Interviewer: What is the target?

Designer: A bacterial protein with an IrrE N-terminal-like domain, paired here with a 63-residue minibinder.

Interviewer: The target sequence is: MRRAKSAKTLRHEATNVLEEFGVRKPPVPVEKIATSLGARLKYSPFDGELAGMLIRGDEGTVIGVNSLHHINRQRFTIAHECGHLLLHKGKDVHIDRSFRVNKRDEKSSQAVDPEEIEANRFAAELLMPYDMIVKELVDYHIDIEDEEQLKELADKYQVSVQALTHRITNVLDDLF

And the starting binder is: RVSSDQYDDYLFEFVMEALELGTFDGDVIEARVETEYVEIDGELWLRIRLDFDSGQTFVRLFN

Here is the predicted structure of the unmutated complex.
Amino acid sequence: MRRAKSAKTLRHEATNVLEEFGVRKPPVPVEKIATSLGARLKYSPFDGELAGMLIRGDEGTVIGVNSLHHINRQRFTIAHECGHLLLHKGKDVHIDRSFRVNKRDEKSSQAVDPEEIEANRFAAELLMPYDMIVKELVDYHIDIEDEEQLKELADKYQVSVQALTHRITNVLDDLF
Amino acid sequence: RVSSDQYDDYLFEFVMEALELGTFDGDVIEARVETEYVEIDGELWLRIRLDFDSGQTFVRLFN
Repeated sequence: MRRAKSAKTLRHEATNVLEEFGVRKPPVPVEKIATSLGARLKYSPFDGELAGMLIRGDEGTVIGVNSLHHINRQRFTIAHECGHLLLHKGKDVHIDRSFRVNKRDEKSSQAVDPEEIEANRFAAELLMPYDMIVKELVDYHIDIEDEEQLKELADKYQVSVQALTHRITNVLDDLF
Repeated sequence: RVSSDQYDDYLFEFVMEALELGTFDGDVIEARVETEYVEIDGELWLRIRLDFDSGQTFVRLFN
């Protein structure tokens, strides 16, 4: 099992996409990016744990999105599948089921697919671009313990507060 | 022949159907897709085959 590509490598890939599509400020238009990459978005109610899918058929490419999920989670799913589309040769059909880890602890389930790690890192880098987040932290003196500030910033980027908080932690760790 | 929009609709519908009919384990489910046009009794049909890594195979014809 190979190692997943680093966050810096995936940052480069995401930055190239953002520059190609002229994205200079949040929110990142991930739906338009996906369709410009050649995918058709299909929204359907899936069973509750199914996150999304990437289908690369002979005559078309489809990203399936669970319409039962909150819109911000749907956007992350689209970014994740764009990661697979751009970075991985993969199978013709790729379906991401639940990532819930009941009875998964440090001792029992550590087999993590490098391509899934890369797709998640790509999605975070695309939706919450490194340079934009650094600017937010510097220009606005964000207090990471102030829940209302985090919520406002998450709304600005159209991501969940959980995703934004995780992103800020990662960016701060990289800076220092 | 079908448009790319119709192809995408058929393929997505068929994948959703296969997920309901089959039995799958794990957090990631993957398959290969084979598409071809076949003539049956003078009519042209779109045949889609899904070969899942589980070993399950599904085939459907569209007209």

Where do they meet?

Designer: The binder's first helix lies across target strands bearing R40, K42, M53 and I55, and reaches F46 in a loop. Its first strand pairs with the target's strand from D92 to I95, and the loop before it meets the target's R97. All structures and binding effects here are computed estimates that experiments would have to confirm. Each trial mutates the binder and is compared with the reference, the best design so far.

Interviewer: What happens to binding in the M16F variant?

Designer: It likely goes down. The binder's M16, in the first helix, rests on the target's F46, and phenylalanine does too. But the binder's V15 shifts from I55 to M53 and I95, and its A31 loses V93. The rigid ring may disturb how the helix sits without adding a partner.

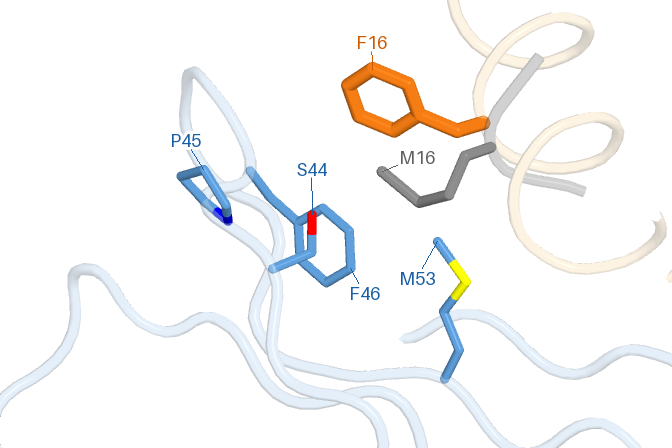
M16F near the target's S44, F46 and M53, with the old side chain gray, the new one orange and target residues blue. Here and below, any dashes link polar atoms that lie close in one sampled model; the text follows the consensus of the predictions, so the two can differ.

Interviewer: After the F12G mutation, does binding go down?

Designer: Yes, it is predicted to fall steeply. The binder's F12, midway along that helix, lies against the target's K42, S44, F46 and M53. With glycine, no reliable bound arrangement emerges. Removing the ring probably empties the middle of the interface, and glycine also tends to destabilize helices.

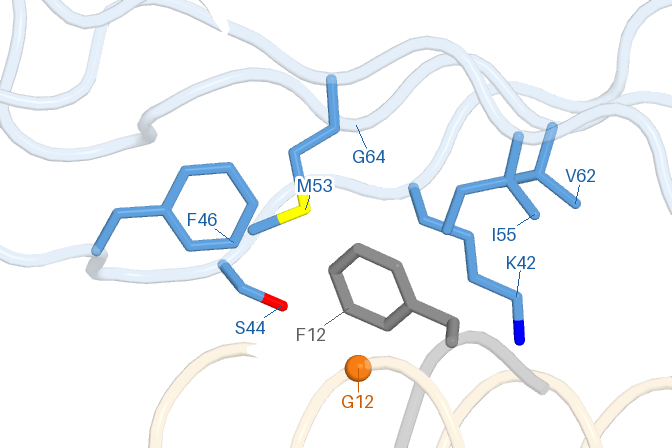
F12G with the target's K42, S44, F46, M53 and I55.

Interviewer: Assuming the A31N variant were built, would it beat the reference?

Designer: Probably not; it is predicted to fall short. The binder's A31, in the first strand, pairs backbone to backbone with the target's D92 and V93. Asparagine still hydrogen-bonds to their backbone, but the regular pairing is lost, as are the binder loop's bonds to R97. A larger side chain seems to unsettle this edge.

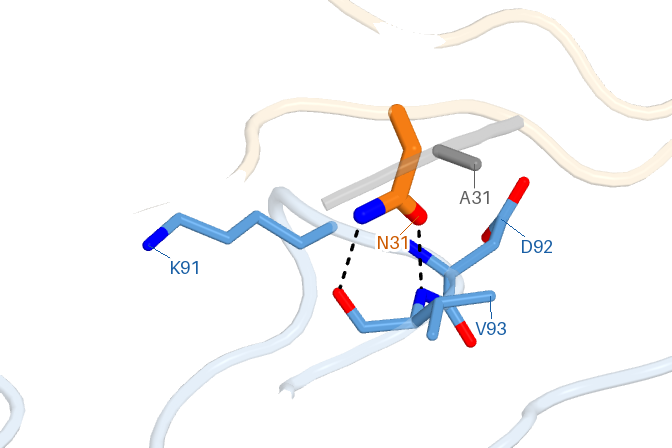
A31N with the target's K91, D92 and V93.

Interviewer: Does R32Y reduce affinity for the target?

Designer: Yes, predicted affinity decreases. The binder's R32, next along the strand, leans on the target's K91, and so does tyrosine. Nothing else shifts, so the contacts leave the loss unexplained.

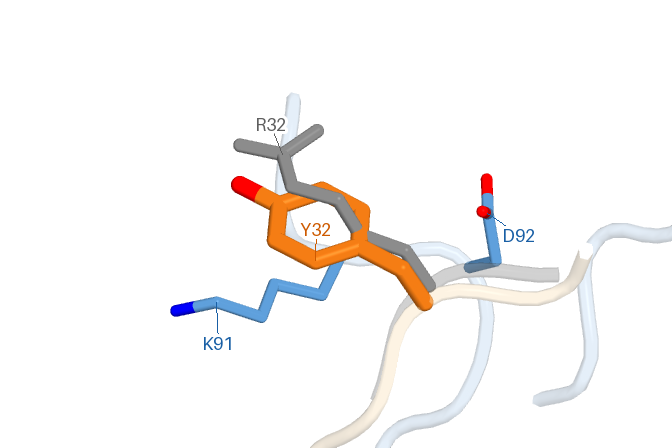
R32Y beside the target's K91 and D92.

Interviewer: Explain what D8A does to binding.

Designer: It is predicted to enhance binding, and becomes the reference. The binder's D8, in the first helix, forms a salt bridge with the target's R40 and touches V62. Alanine only grazes them, while the binder's F12 gains V62 and its Y7 gains G60. Holding a charge against greasy V62 may cost more than the bridge repays, and alanine also suits helices.

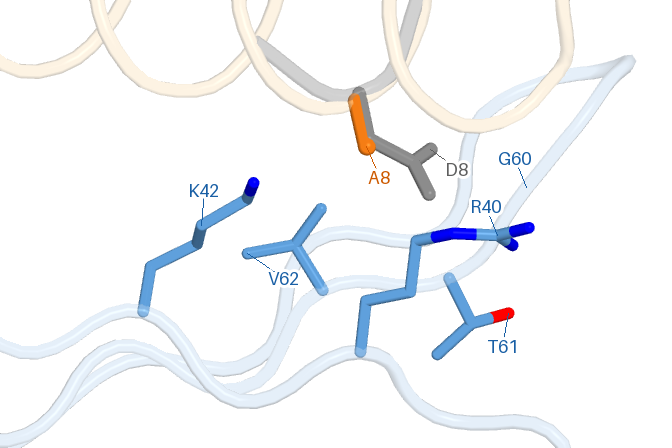
D8A with the target's R40, K42 and V62.

Interviewer: What happens to binding with M16L?

Designer: It likely stays put, so the reference stands. Leucine rests on the target's F46 as methionine does, and the binder's F12 picks up G64. One medium-sized hydrophobic side chain appears as good as the other here.

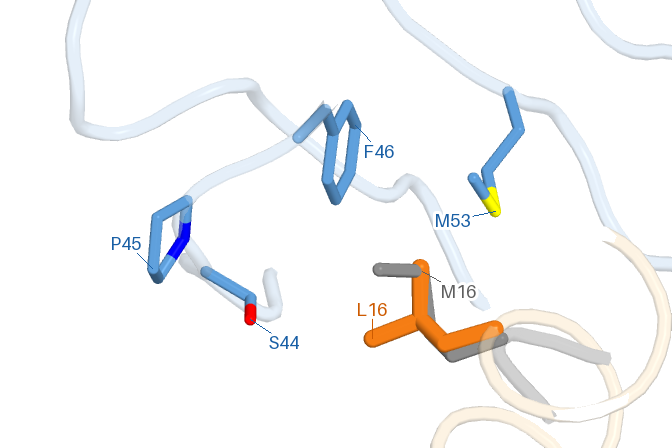
M16L with the target's S44, F46 and M53.

Interviewer: And after M16Q, does binding drop?

Designer: No, it is expected to rise instead, and this variant is the new reference. Glutamine keeps methionine's contact with the target's F46 and adds a hydrogen bond to S44. The binder's F12 gains G64, but it does that with leucine too. The likelier advantage is a polar tip on a slim chain, which neither leucine nor phenylalanine offers.

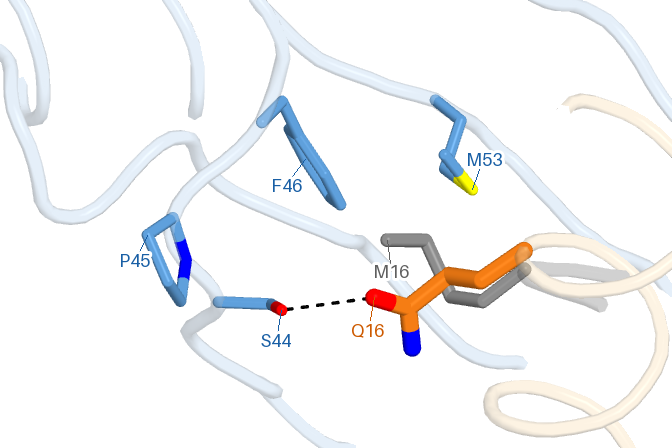
M16Q with the target's S44, F46 and M53.

Interviewer: Would a Y7K variant outdo the reference?

Designer: Probably not; it is predicted to bind less well. The binder's Y7, early in the helix, covers the target's G57, E59 and G60 and hydrogen-bonds to the backbone of D58 and E59. Lysine keeps only the E59 contact, and the binder's R1 loses its salt bridge there. A positive charge looks suitable beside acidic residues, but apparently cannot replace tyrosine's fit.

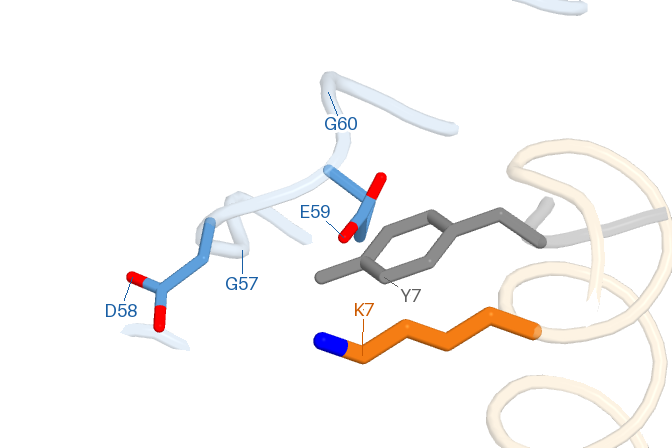
Y7K beside the target's loop from G57 to G60.

Interviewer: Does A8M reduce affinity?

Designer: No, predicted affinity increases, so it joins M16Q in the reference. In the current model, the binder's A8 touches only the target's R40. Methionine reaches I55, E59, G60, T61 and V62, and the binder's S4 gains a hydrogen bond to E59, though Y7 loosens its hold. A long, flexible, nonpolar chain seems to fill space that alanine leaves empty and aspartate suits poorly.

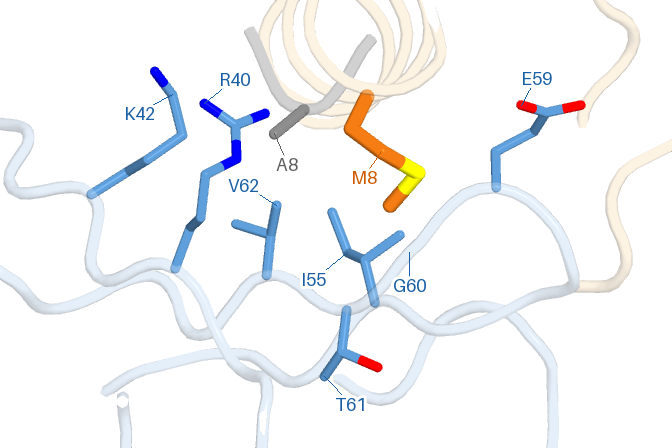
A8M with the target's I55, E59, G60, T61 and V62.

Interviewer: What does F12L do to binding?

Designer: It is predicted to impair it severely. The binder's F12 now spans the target's K42, S44, F46, M53, I55, V62 and G64. Leucine retains only K42 and I55. Taken with the glycine result, this suggests that the patch needs the ring's breadth as well as its hydrophobicity.

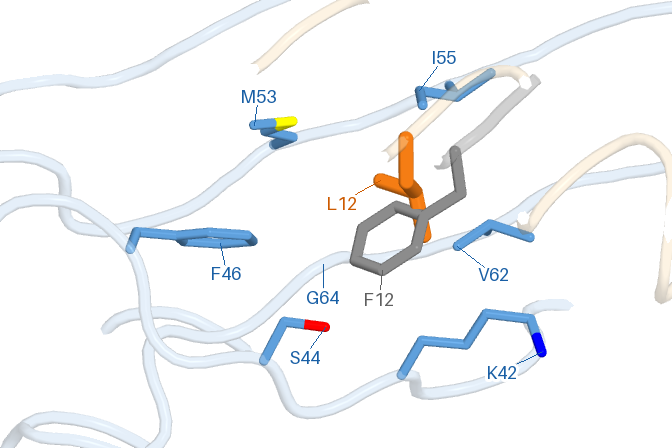
F12L with the target's K42, F46, M53, I55 and V62.

Interviewer: What happens to binding in the F24S variant?

Designer: It likely goes down a long way. The binder's F24, in the loop between helix and strand, hydrogen-bonds to the target's R97 through its backbone. Serine hardly reaches R97, and the binder's I29 loses that residue too. Since the bond doesn't involve the ring, I infer that phenylalanine holds the loop in shape.

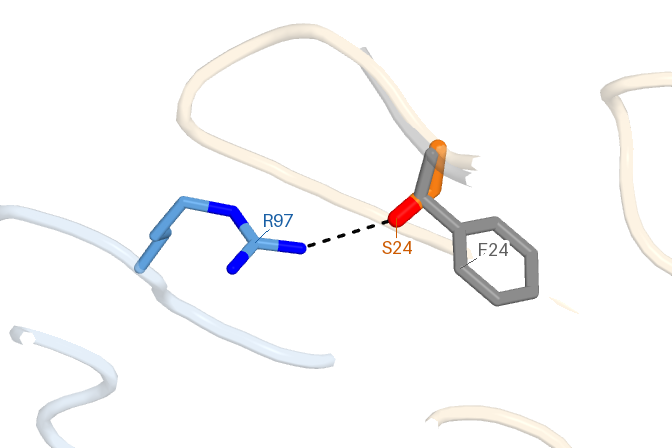
F24S near the target's R97.

Interviewer: With the S4E mutation, does binding go down?

Designer: Yes, sharply, according to the prediction. The binder's S4, near the start of the helix, touches and hydrogen-bonds to the target's E59. Glutamate makes almost no contact, while the binder's D5 loses packing on R40 and its M8 loses I55. Repulsion between the glutamates plausibly displaces this end of the helix.

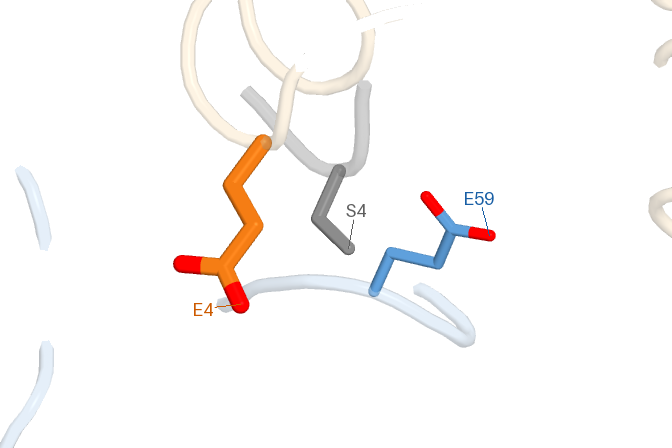
S4E beside the target's E59.

Interviewer: If R32D were built, would it beat the reference?

Designer: Probably not; they are expected to be even, so arginine stays. Aspartate in the binder's strand keeps the contact with the target's K91 and adds a salt bridge to it. It also sits near the target's negatively charged D92, so attraction and repulsion may cancel.

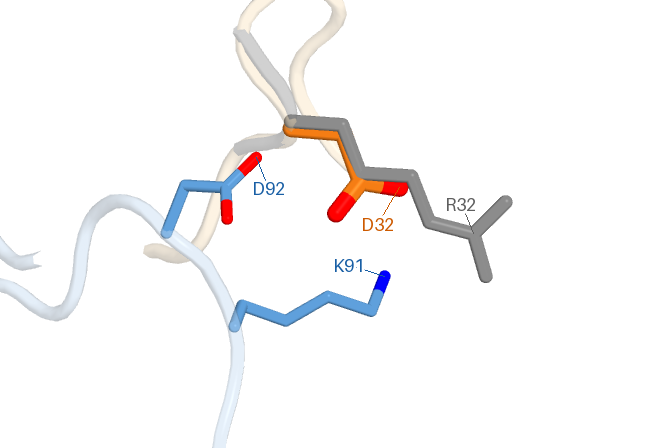
R32D with the target's K91 and D92.

Interviewer: Does Y7W lower affinity?

Designer: Yes, computed affinity falls greatly. In this reference, the binder's Y7 rests only on the target's E59. Tryptophan adds G57, but the binder's M8 loses I55 and E59, and its F12 loses V62. The bulkier ring may gain its contact by prying those neighbors away.

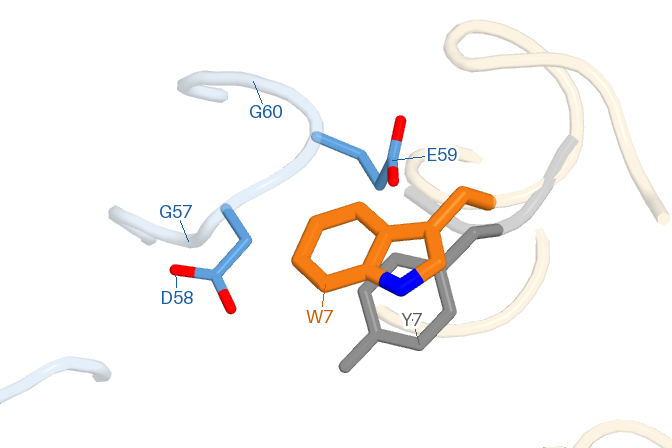
Y7W beside the target's loop from G57 to G60.

Interviewer: Explain what D25E does to binding.

Designer: It leaves predicted binding about the same, and is not kept. The binder's D25, in the loop, only brushes the target's R97, and glutamate does likewise. The extra length creates no salt bridge, so the side chain seems peripheral.

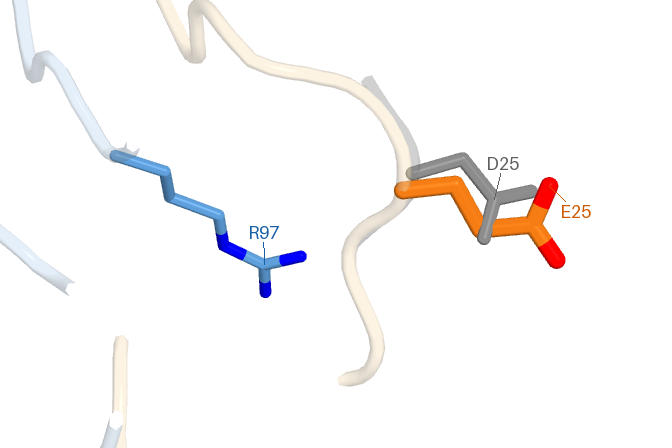
D25E near the target's R97.

Interviewer: What happens to binding with E30D?

Designer: It likely holds level, and glutamate stays. The binder's E30, in the strand, lies against the target's K91 and H94 and hydrogen-bonds to H94. The shorter aspartate gives up packing on H94 but keeps the bond and the K91 contact, which appears to be enough.

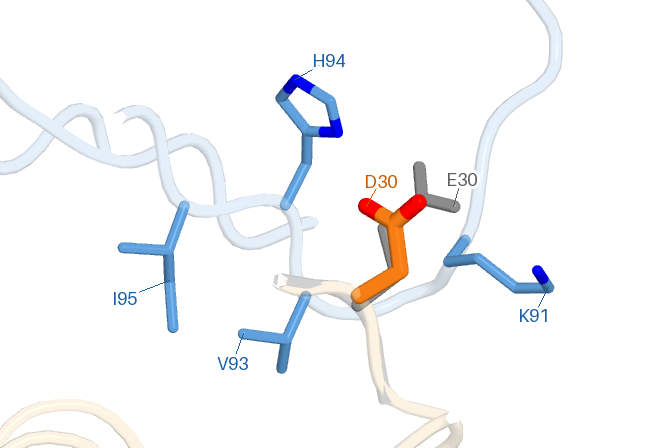
E30D with the target's K91 and H94.

Interviewer: After A31Q, does binding decline?

Designer: Yes, a large drop is predicted. Glutamine keeps alanine's backbone pairing and packing with the target's V93, but loses the bond to D92. Over in the helix, the binder's M8 loses I55 and E59. As with asparagine, a larger polar group seems to fit badly, with effects well beyond its own position.

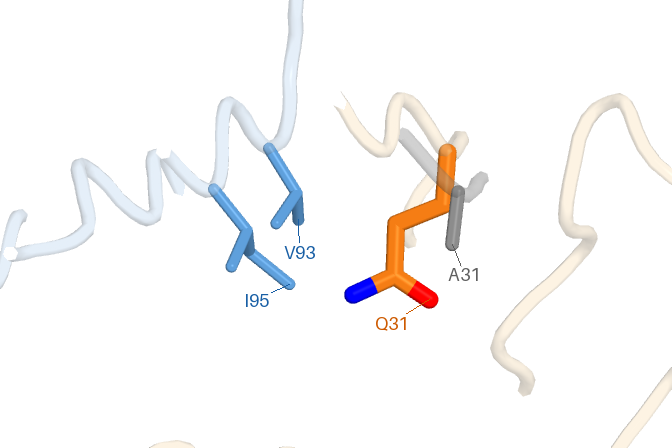
A31Q with the target's V93 and I95.

Interviewer: Assuming L19Q were built, would it be expected to bind better than the reference?

Designer: Probably not; they are predicted to be about equal, so leucine stays. The binder's L19, late in the helix, touches the target's I95. Glutamine keeps that and adds L50, while the binder's V15 gains I95. The added contact may just offset placing a polar group against hydrophobic residues.

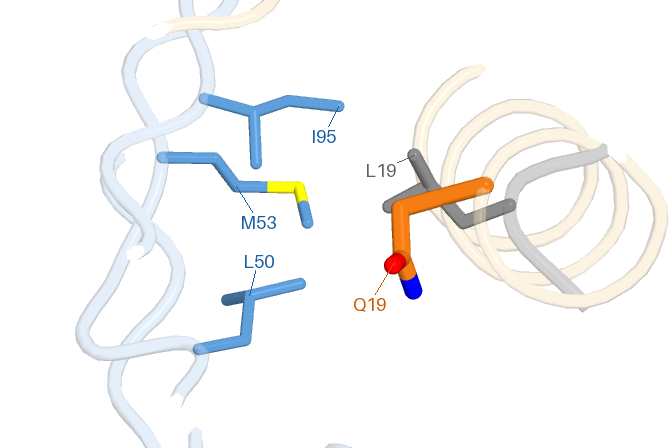
L19Q with the target's L50, M53 and I95.

Interviewer: Which design comes out best overall?

Designer: The one carrying D8M, reached by way of alanine, and M16Q. It is predicted to bind far better than the start, with a confidently modelled interface.

Its sequence is: RVSSDQYMDYLFEFVQEALELGTFDGDVIEARVETEYVEIDGELWLRIRLDFDSGQTFVRLFN

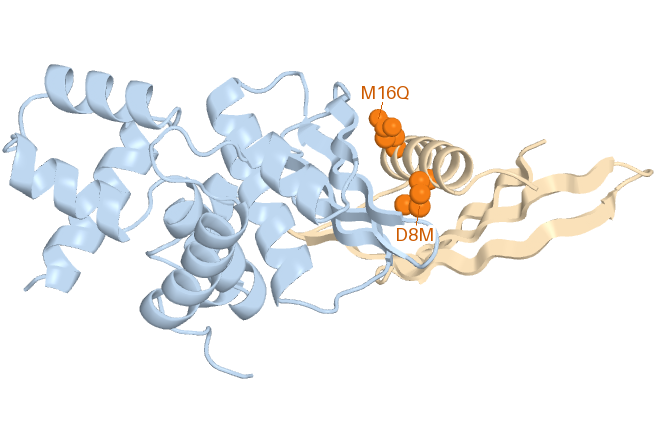
The final complex, with the target pale blue, the binder pale orange and side chains that differ from the start as orange spheres.

Interviewer: So what does this target want from a binder?

Designer: The predictions favor a helix with phenylalanine at binder position 12, covering the target's patch around F46, M53 and I55. They favor a long nonpolar chain at 8, reaching I55 and V62, and glutamine at 16, touching F46 while bonding to S44. Near the target's E59, they prefer the binder's serine at 4 and tyrosine at 7.

They also favor a strand paired with the target's D92 to I95, with a small alanine at binder position 31, and phenylalanine at 24 in the loop that meets R97. Binder positions 19, 25 and 30 tolerate the swaps tried, and 32 accepts aspartate but not tyrosine.

On these predictions, avoid shrinking the binder's F12 or F24, putting larger polar groups at 31, or placing glutamate at 4, lysine or tryptophan at 7, or phenylalanine at 16. A salt bridge alone is no assurance of better predicted binding; close packing that leaves the neighbors in place seems to count for more.